Designing a minibinder against a bacterial FeS cluster biogenesis domain-containing protein

The target is a bacterial FeS cluster biogenesis domain-containing protein: MNITFTPSAQERINQLRGEVSGQLHLYYDTEGCGCGNSGIFSIRLVDEATPEDMTIDSNVGPVLVKRWSSHFLDQDMTLDYNAEKKALILKSDGQYFNTNVLVTDQTGCVLTVRS

The starting binder is: DPLEPFMSPSMRELYRIFKRNGNLIARLHGREPRSDRTIYRNALTWYRRDPEQAFIRARKVLARLERDAQ

Folding the sequences together gives this model.
Amino acid sequence: MNITFTPSAQERINQLRGEVSGQLHLYYDTEGCGCGNSGIFSIRLVDEATPEDMTIDSNVGPVLVKRWSSHFLDQDMTLDYNAEKKALILKSDGQYFNTNVLVTDQTGCVLTVRS
Amino acid sequence: DPLEPFMSPSMRELYRIFKRNGNLIARLHGREPRSDRTIYRNALTWYRRDPEQAFIRARKVLARLERDAQ
């Protein structure tokens, strides 16, 4: 299982996280935290892996995912960035998982870039 | 199922696939199933975004899980 981050997606994630530390976790939010919609994948910055996590290979290093939620993903995926919509896109060949992937801290609160 | 009478036929079909997927995943990982309300919310999120793609994904996941459960 692999995710390729496009250069523009990498740049956008770096903008959003700033100096916030942590590992990227591809998070399937079933309950919601009040910051996002339930039932979709987002990116969450987390301090450490848990026993329930597995890793997805990527060109930016390992990405965490809950083993139970990996059943919803495909073998080869891309994280891309649409600069016109300012939206991160998680997709695979012929399928979109989320066309507006949010990046959050470990509590699920959305990270934004000040303008 | 007390949630099903409040759904359109199409949404009800998707909900049932999501419920079966969730129950199979819970069994594979030795966990309790998620609540019907949580399953409904997740199914509804996908249905509102793109119902055709929601069915394609849900059925693909179900076929994979049923093979793995044999």
């Amino acid at each position: 299982m692999n995710i390729t981050f496009t250069p523009s997606a990498q740049e956008r994630i770096n903008q959003l996280r700033g100096e916030v530390s942590g590992q990227l976790h591809l998070y399937y939010d079933t309950e919601g935290c009040g910051c996002g919609n339930s039932g979709i994948f987002s990116i969450r910055l987390v301090d450490e892996a848990t026993p329930e996590d597995m890793t997805i290979d990527s060109n930016v290093g390992p990405v965490l995912v809950k083993r139970w939620s990996s059943h919803f993903l495909d073998q080869d995926m891309t994280l891309d960035y649409n600069a016109e919509k300012k939206a991160l896109i998680l997709k695979s060949d012929g399928q979109y998982f989320n066309t507006n992937v949010l990046v959050t801290d470990q509590t699920g609160c959305v990270l934004t870039v000040r303008s | 199922d007390p949630l099903e009478p409040f759904m359109s036929p199409s949404m009800r079909e998707l909900y049932r696939i999501f419920k079966r997927n969730g129950n199979l995943i819970a069994r594979l990982h030795g966990r309790e199933p998620r609540s019907d309300r949580t399953i409904y919310r997740n199914a509804l999120t996908w249905y509102r975004r793109d119902p055709e793609q929601a069915f394609i994904r849900a059925r693909k996941v179900l076929a994979r899980l049923e093979r793995d459960a044999q």

All structures and outcomes described here are computed predictions, not experimental measurements.

Trial 1. G22F, in helix 1 of the starting binder, is expected to help greatly and becomes the baseline. Glycine makes no lasting contact, whereas phenylalanine rests against target Phe72, plausibly filling empty space with nonpolar surface. Binder Asn42 also gains hydrogen bonds to target Tyr28 and the Thr30 backbone, so some of the benefit may be indirect.

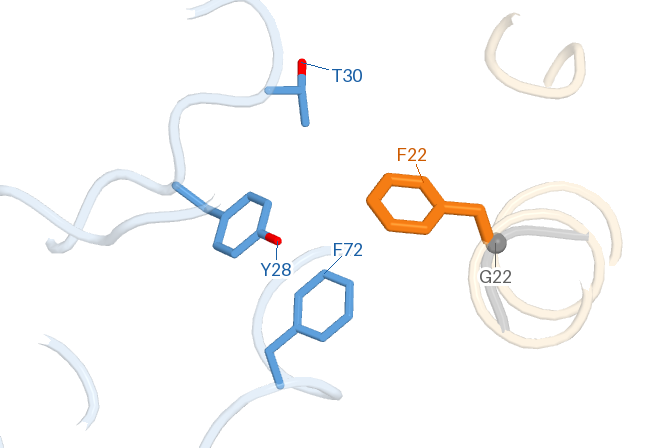
G22F, with the old residue in gray, the new in orange, and target Tyr28, Thr30 and Phe72 in blue. Each close-up shows one of several predicted models, with close polar atoms joined by dashes; only those that persist from model to model count as bonds in the text.

Trial 2. T45H, in helix 2, is disfavored by the calculation and is dropped. Threonine touches target Ser38 and hydrogen-bonds to its backbone. Histidine lies against target Ser38 and Ile40 but lacks that bond, suggesting that a well-placed hydroxyl suits this loop better than extra bulk.

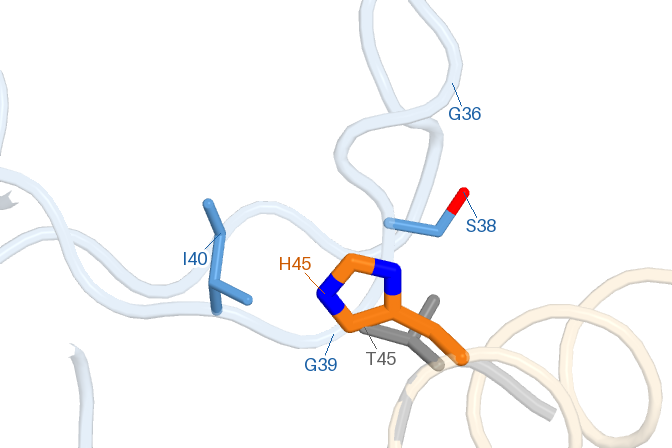
T45H beside target Gly36, Ser38, Gly39 and Ile40.

Trial 3. With L65N, in helix 3, predicted binding is sharply reduced, so leucine stays. It sits against the ring of target His71, which asparagine only grazes. A polar amide is probably a poor replacement for the hydrocarbon covering that ring.

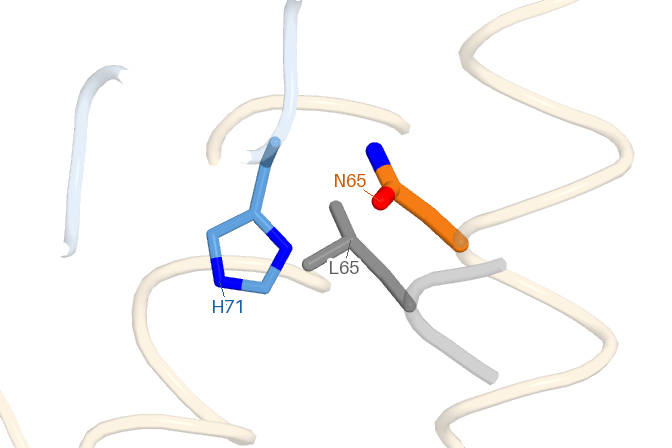
L65N beside target His71.

Trial 4. R49D, in helix 2, is predicted to be tolerated, but is not carried forward. Arginine only brushes target Ile40 and Asn98 in this baseline, and aspartate makes no persistent contact. Such a marginal role may explain why even reversing the charge matters little.

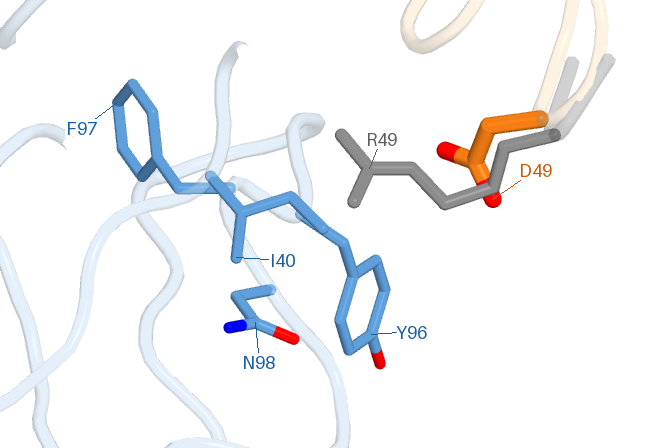
R49D with target Ile40, Tyr96, Phe97 and Asn98.

Trial 5. T45Q in helix 2 and R64Y in helix 3 are together expected to hurt badly, and neither is kept. Gln45 trades the backbone hydrogen bond at target Ser38 for one at Asn37. Tyr64 lies against target Arg67, Trp68 and His71, giving up arginine's salt bridge to Asp74 and its bonds to the His71 and Leu73 backbone. The binder shifts, and its Phe22 and Ile25 leave target Phe72. Losing the arginine anchor is a plausible cause, though the mutations cannot be separated.

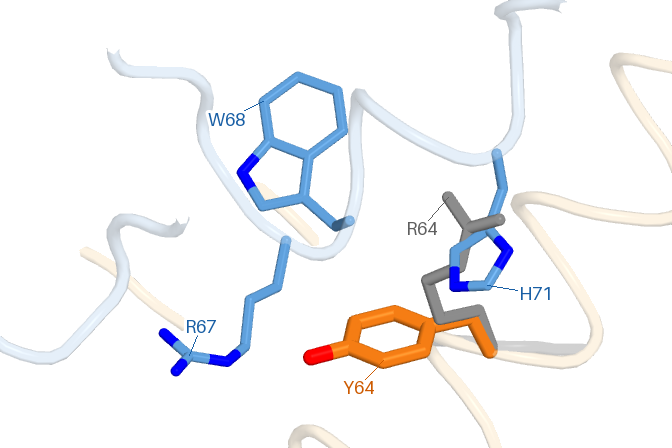
R64Y with target Arg67, Trp68 and His71, the old binder overlaid on the new pose.

Trial 6. The calculation disfavors R49M in helix 2 combined with R57S in helix 3, and the baseline stands. Met49 makes only glancing contact with target Phe97. Ser57 hydrogen-bonds to target Gln95 but loses the long arginine's packing across Gln95 and Phe97. Since position 49 tolerates aspartate, suspicion falls on R57S, without proof.

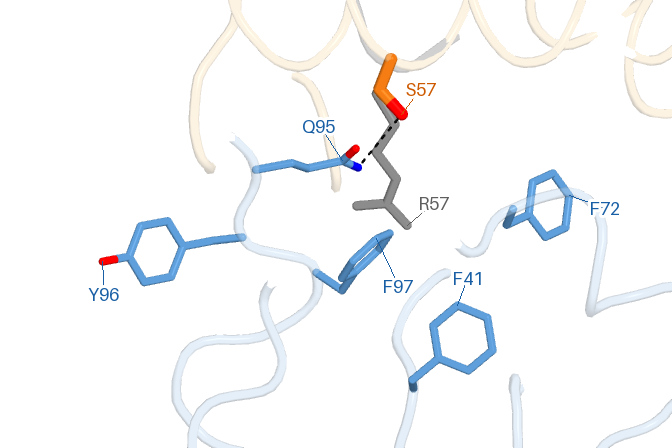
R57S with target Phe41, Phe72, Gln95, Tyr96 and Phe97.

Trial 7. I25V, in helix 1, is predicted to be damaging and is set aside. Both side chains meet target Trp68, His71 and Phe72, so their partners alone do not explain the result. Valine, one carbon smaller, may fill this aromatic patch less snugly.

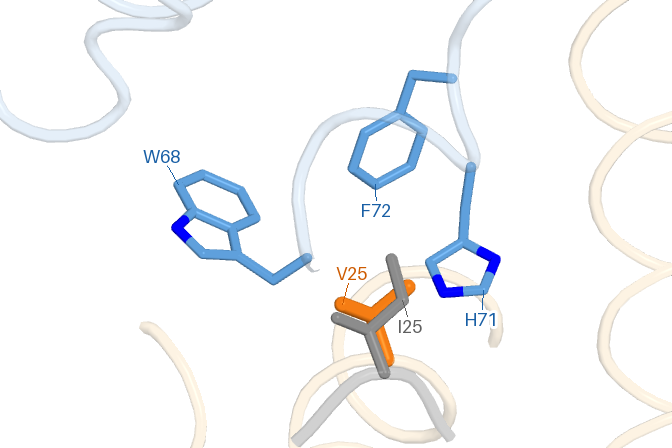
I25V with target Trp68, His71 and Phe72.

Trial 8. N42H, in helix 2, reduces predicted binding, so asparagine remains. Its amide hydrogen-bonds to target Tyr28 and to the backbone of Thr30 and Gly39. Of these bonds, histidine keeps only the one to Tyr28, and binder Arg34 and Thr38 lose contact with target Thr30. The ring seems unable to reproduce the compact amide's geometry.

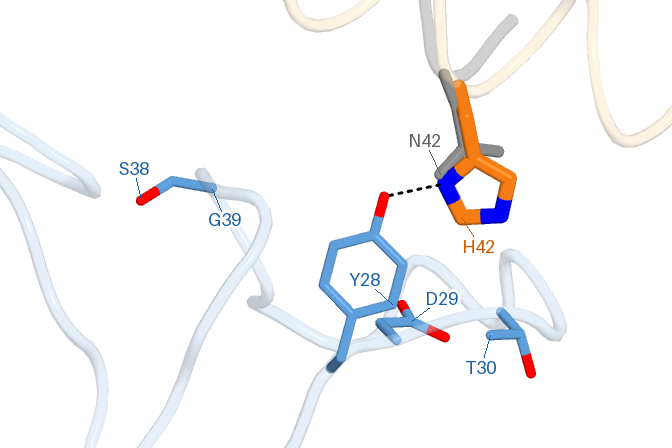
N42H among target Tyr28, Asp29, Thr30, Ser38 and Gly39.

Trial 9. R57K with R64V, both in helix 3, is strongly disfavored by the calculation and is discarded. Lys57 leaves target Gln95 and Phe97 for Phe72 and a salt bridge with Asp74. Val64 hardly reaches target His71 and cannot supply arginine's polar bonds. As in trial 5, the binder shifts and its Phe22 and Ile25 lose target Phe72. Both trials remove Arg64, hinting that it holds the binder in register, although neither isolates it.

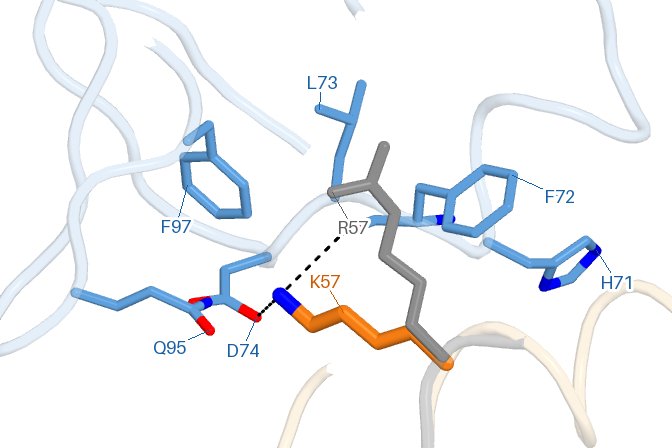
R57K with target His71, Phe72, Leu73, Asp74, Gln95 and Phe97, the old binder overlaid on the new pose.

Trial 10. H29P, in helix 1, is predicted to be severely damaging and is not kept. Histidine nestles against target Arg67 and Trp68 and hydrogen-bonds to His71. Proline loses all of this and merely skims target Glu52. Lacking a backbone amide hydrogen, it may also distort the helix.

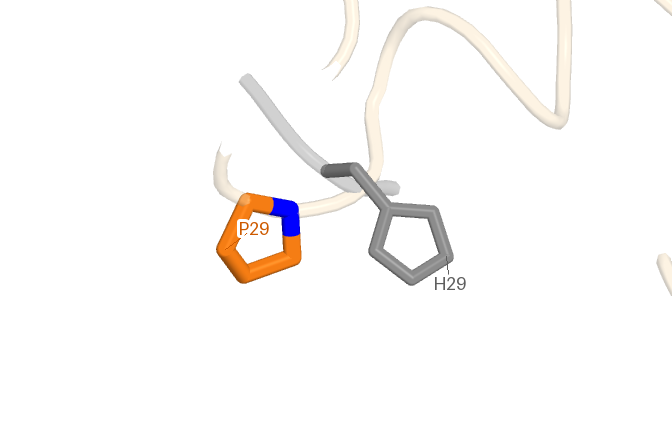
H29P, the old binder overlaid on the new pose, with no target residue drawn.

Trial 11. F22L and H29V, both in helix 1, together greatly reduce predicted binding, leaving the baseline in place. The modelled binder has no reliable placement, so there are no new contacts to interpret. Valine cannot make histidine's hydrogen bond to target His71, and leucine offers target Phe72 less surface, but this trial cannot apportion the loss.

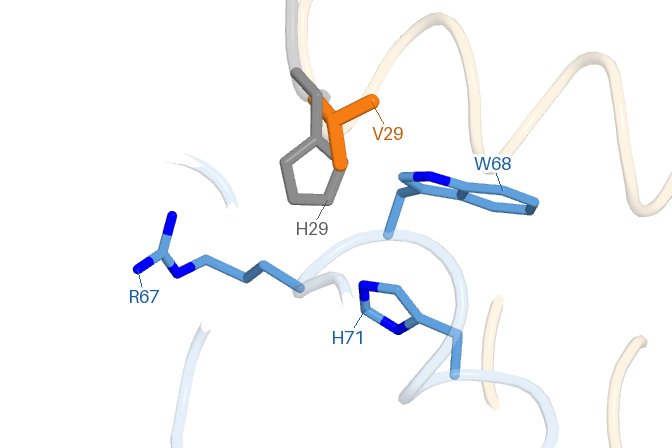
H29V with target Arg67, Trp68 and His71.

Trial 12. N21I in helix 1 with D68L in helix 3 is predicted to be advantageous, and both join the baseline. Neither original residue holds a contact. Ile21 now leans on target Phe72, while binder Leu68 lightly touches target His71. More nonpolar cover for these rings is a reasonable explanation, with the credit belonging to the pair.

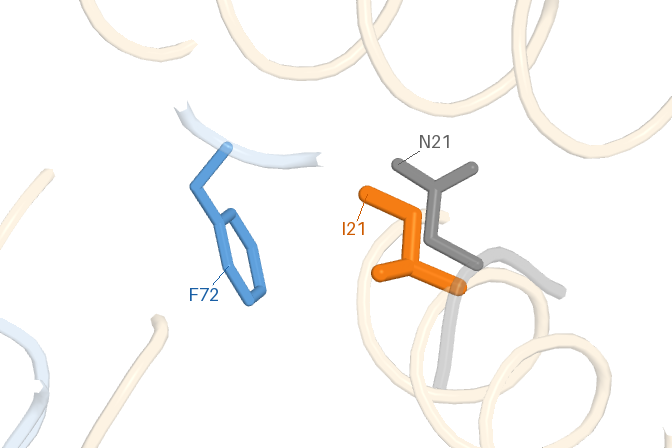
N21I beside target Phe72.

Trial 13. F22K, in helix 1, is expected to hurt and is dropped. In the current baseline, phenylalanine fits against target Tyr28, Thr30 and Phe72, all of which lysine scarcely engages. Binder Asn42 also loses its hydrogen bond to target Tyr28. A charged group is probably unwelcome among these aromatic rings.

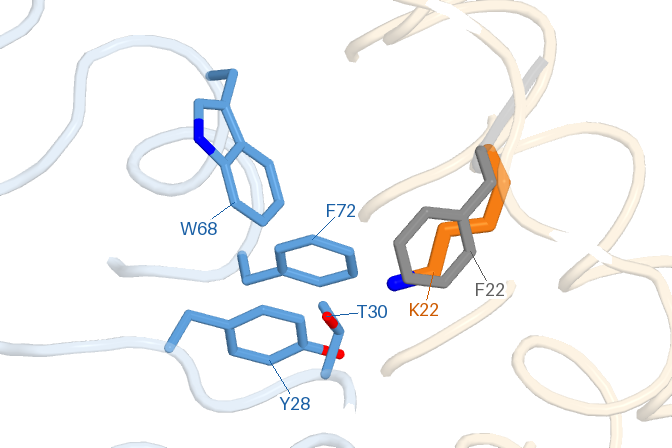
F22K with target Tyr28, Thr30, Trp68 and Phe72.

Trial 14. After I21V, in helix 1, predicted binding is essentially unchanged, and the baseline retains isoleucine. Either side chain reaches target Phe72. The same shortening is disfavored at binder position 25, which suggests that position 21 demands a less exact fit.

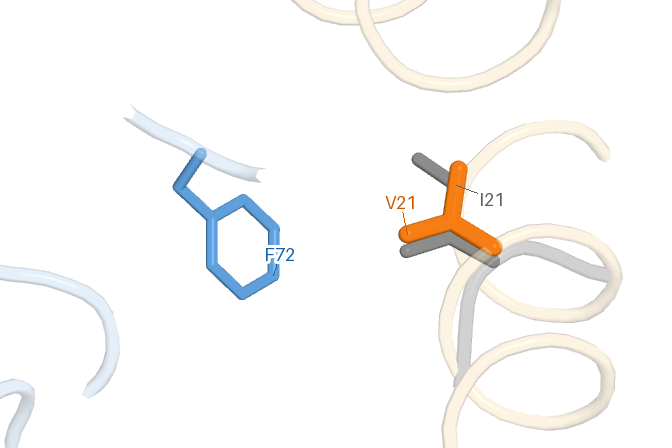
I21V beside target Phe72.

Trial 15. F22L on its own is predicted to be tolerated, though phenylalanine stays in helix 1. Leucine loses target Tyr28 and only grazes Thr30 and Phe72. Lysine makes similarly faint contacts yet fares worse, so nonpolar bulk seems to matter more than an aromatic ring. This also points toward H29V as the trouble in trial 11, although the baseline differs.

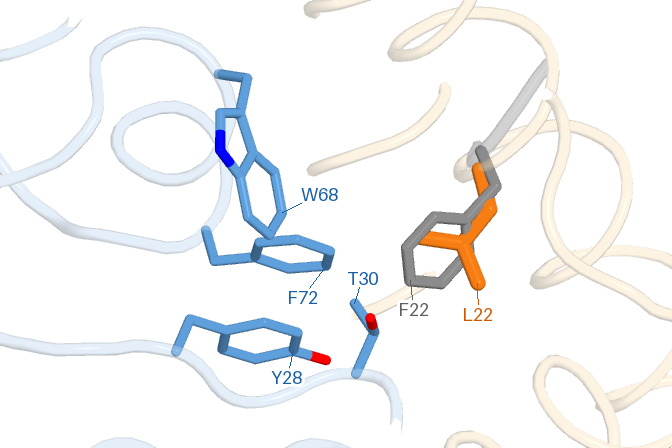
F22L with target Tyr28, Thr30, Trp68 and Phe72.

Trial 16. H29L in helix 1 plus V61R in helix 3 is expected to hurt greatly, and neither is adopted. Leu29 keeps target Trp68 but loses Arg67 and the hydrogen bond to His71. Arg61 preserves valine's contact with target Phe72, adding a salt bridge to Asp74 and a bond to the Leu73 backbone. The cost may come from removing histidine, from burying a bulky charged group, or from both.

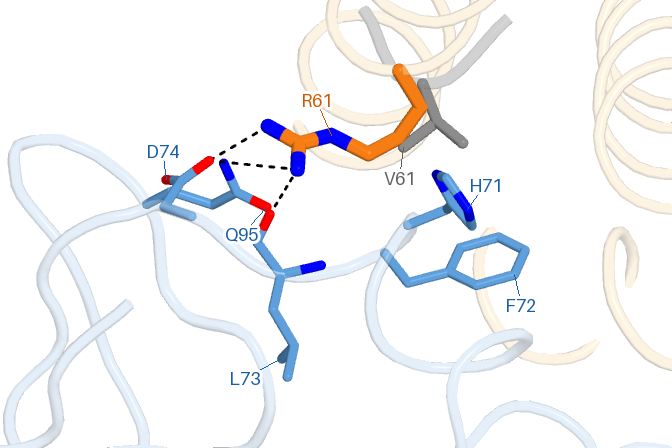
V61R with target His71, Phe72, Leu73, Asp74 and Gln95.

Trial 17. With I56R, in helix 3, predicted binding is improved, and the mutation is kept. Isoleucine has no stable partner on the target, whereas the longer arginine hydrogen-bonds to the backbone of target Gly94. Binder Gln53 also engages target Gln95 and Tyr96, so the gain may reflect a wider interface.

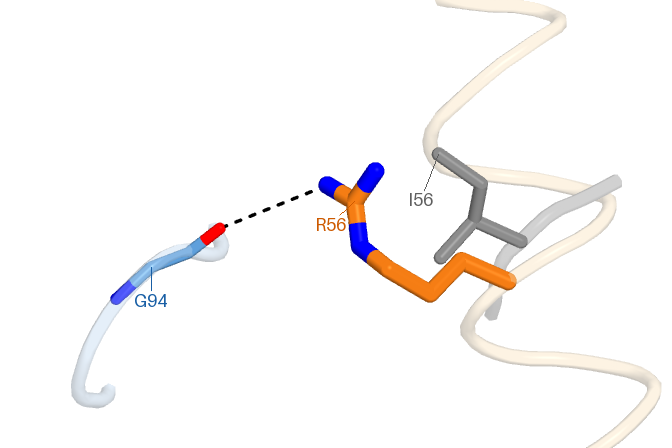
I56R beside target Gly94.

The best design overall carries N21I, G22F, I56R and D68L, has a confidently modelled interface, and is strongly favored over the start by the calculation: DPLEPFMSPSMRELYRIFKRIFNLIARLHGREPRSDRTIYRNALTWYRRDPEQAFRRARKVLARLERLAQ

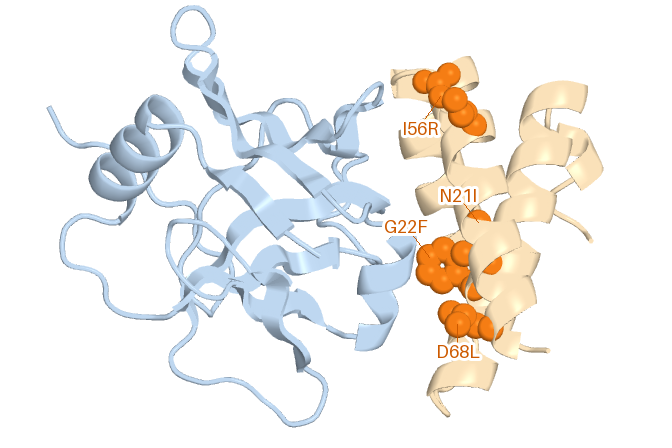
The final complex, with the target in pale blue, the binder in pale orange, and side chains that differ from the start as orange spheres.

The predictions favor a binder that covers target Trp68, His71 and Phe72 with largely nonpolar side chains. On the binder, that means isoleucine or valine at 21, phenylalanine or leucine at 22, isoleucine at 25 and leucine at 65, supported by Val61. Binder His29 combines packing with a hydrogen bond, and every variant lacking it is strongly disfavored.

Around this patch, the predictions favor polar groups that reach the target's backbone. Binder Asn42 and Thr45 serve the loops around target Thr30 and Ser38, binder Arg56 reaches target Gly94, and binder Arg64 ties target His71 and Leu73 to a salt bridge with Asp74. Binder Arg57 lies along target Gln95 and Phe97, though the evidence for it and for Arg64 comes only from paired mutations. Binder position 49 appears permissive.

The binder changes that the predictions argue against are glycine or lysine at 22, a shorter side chain at 25, proline at 29, a polar amide at 65, and bulkier replacements at 42 or 45 that sacrifice the existing backbone hydrogen bonds.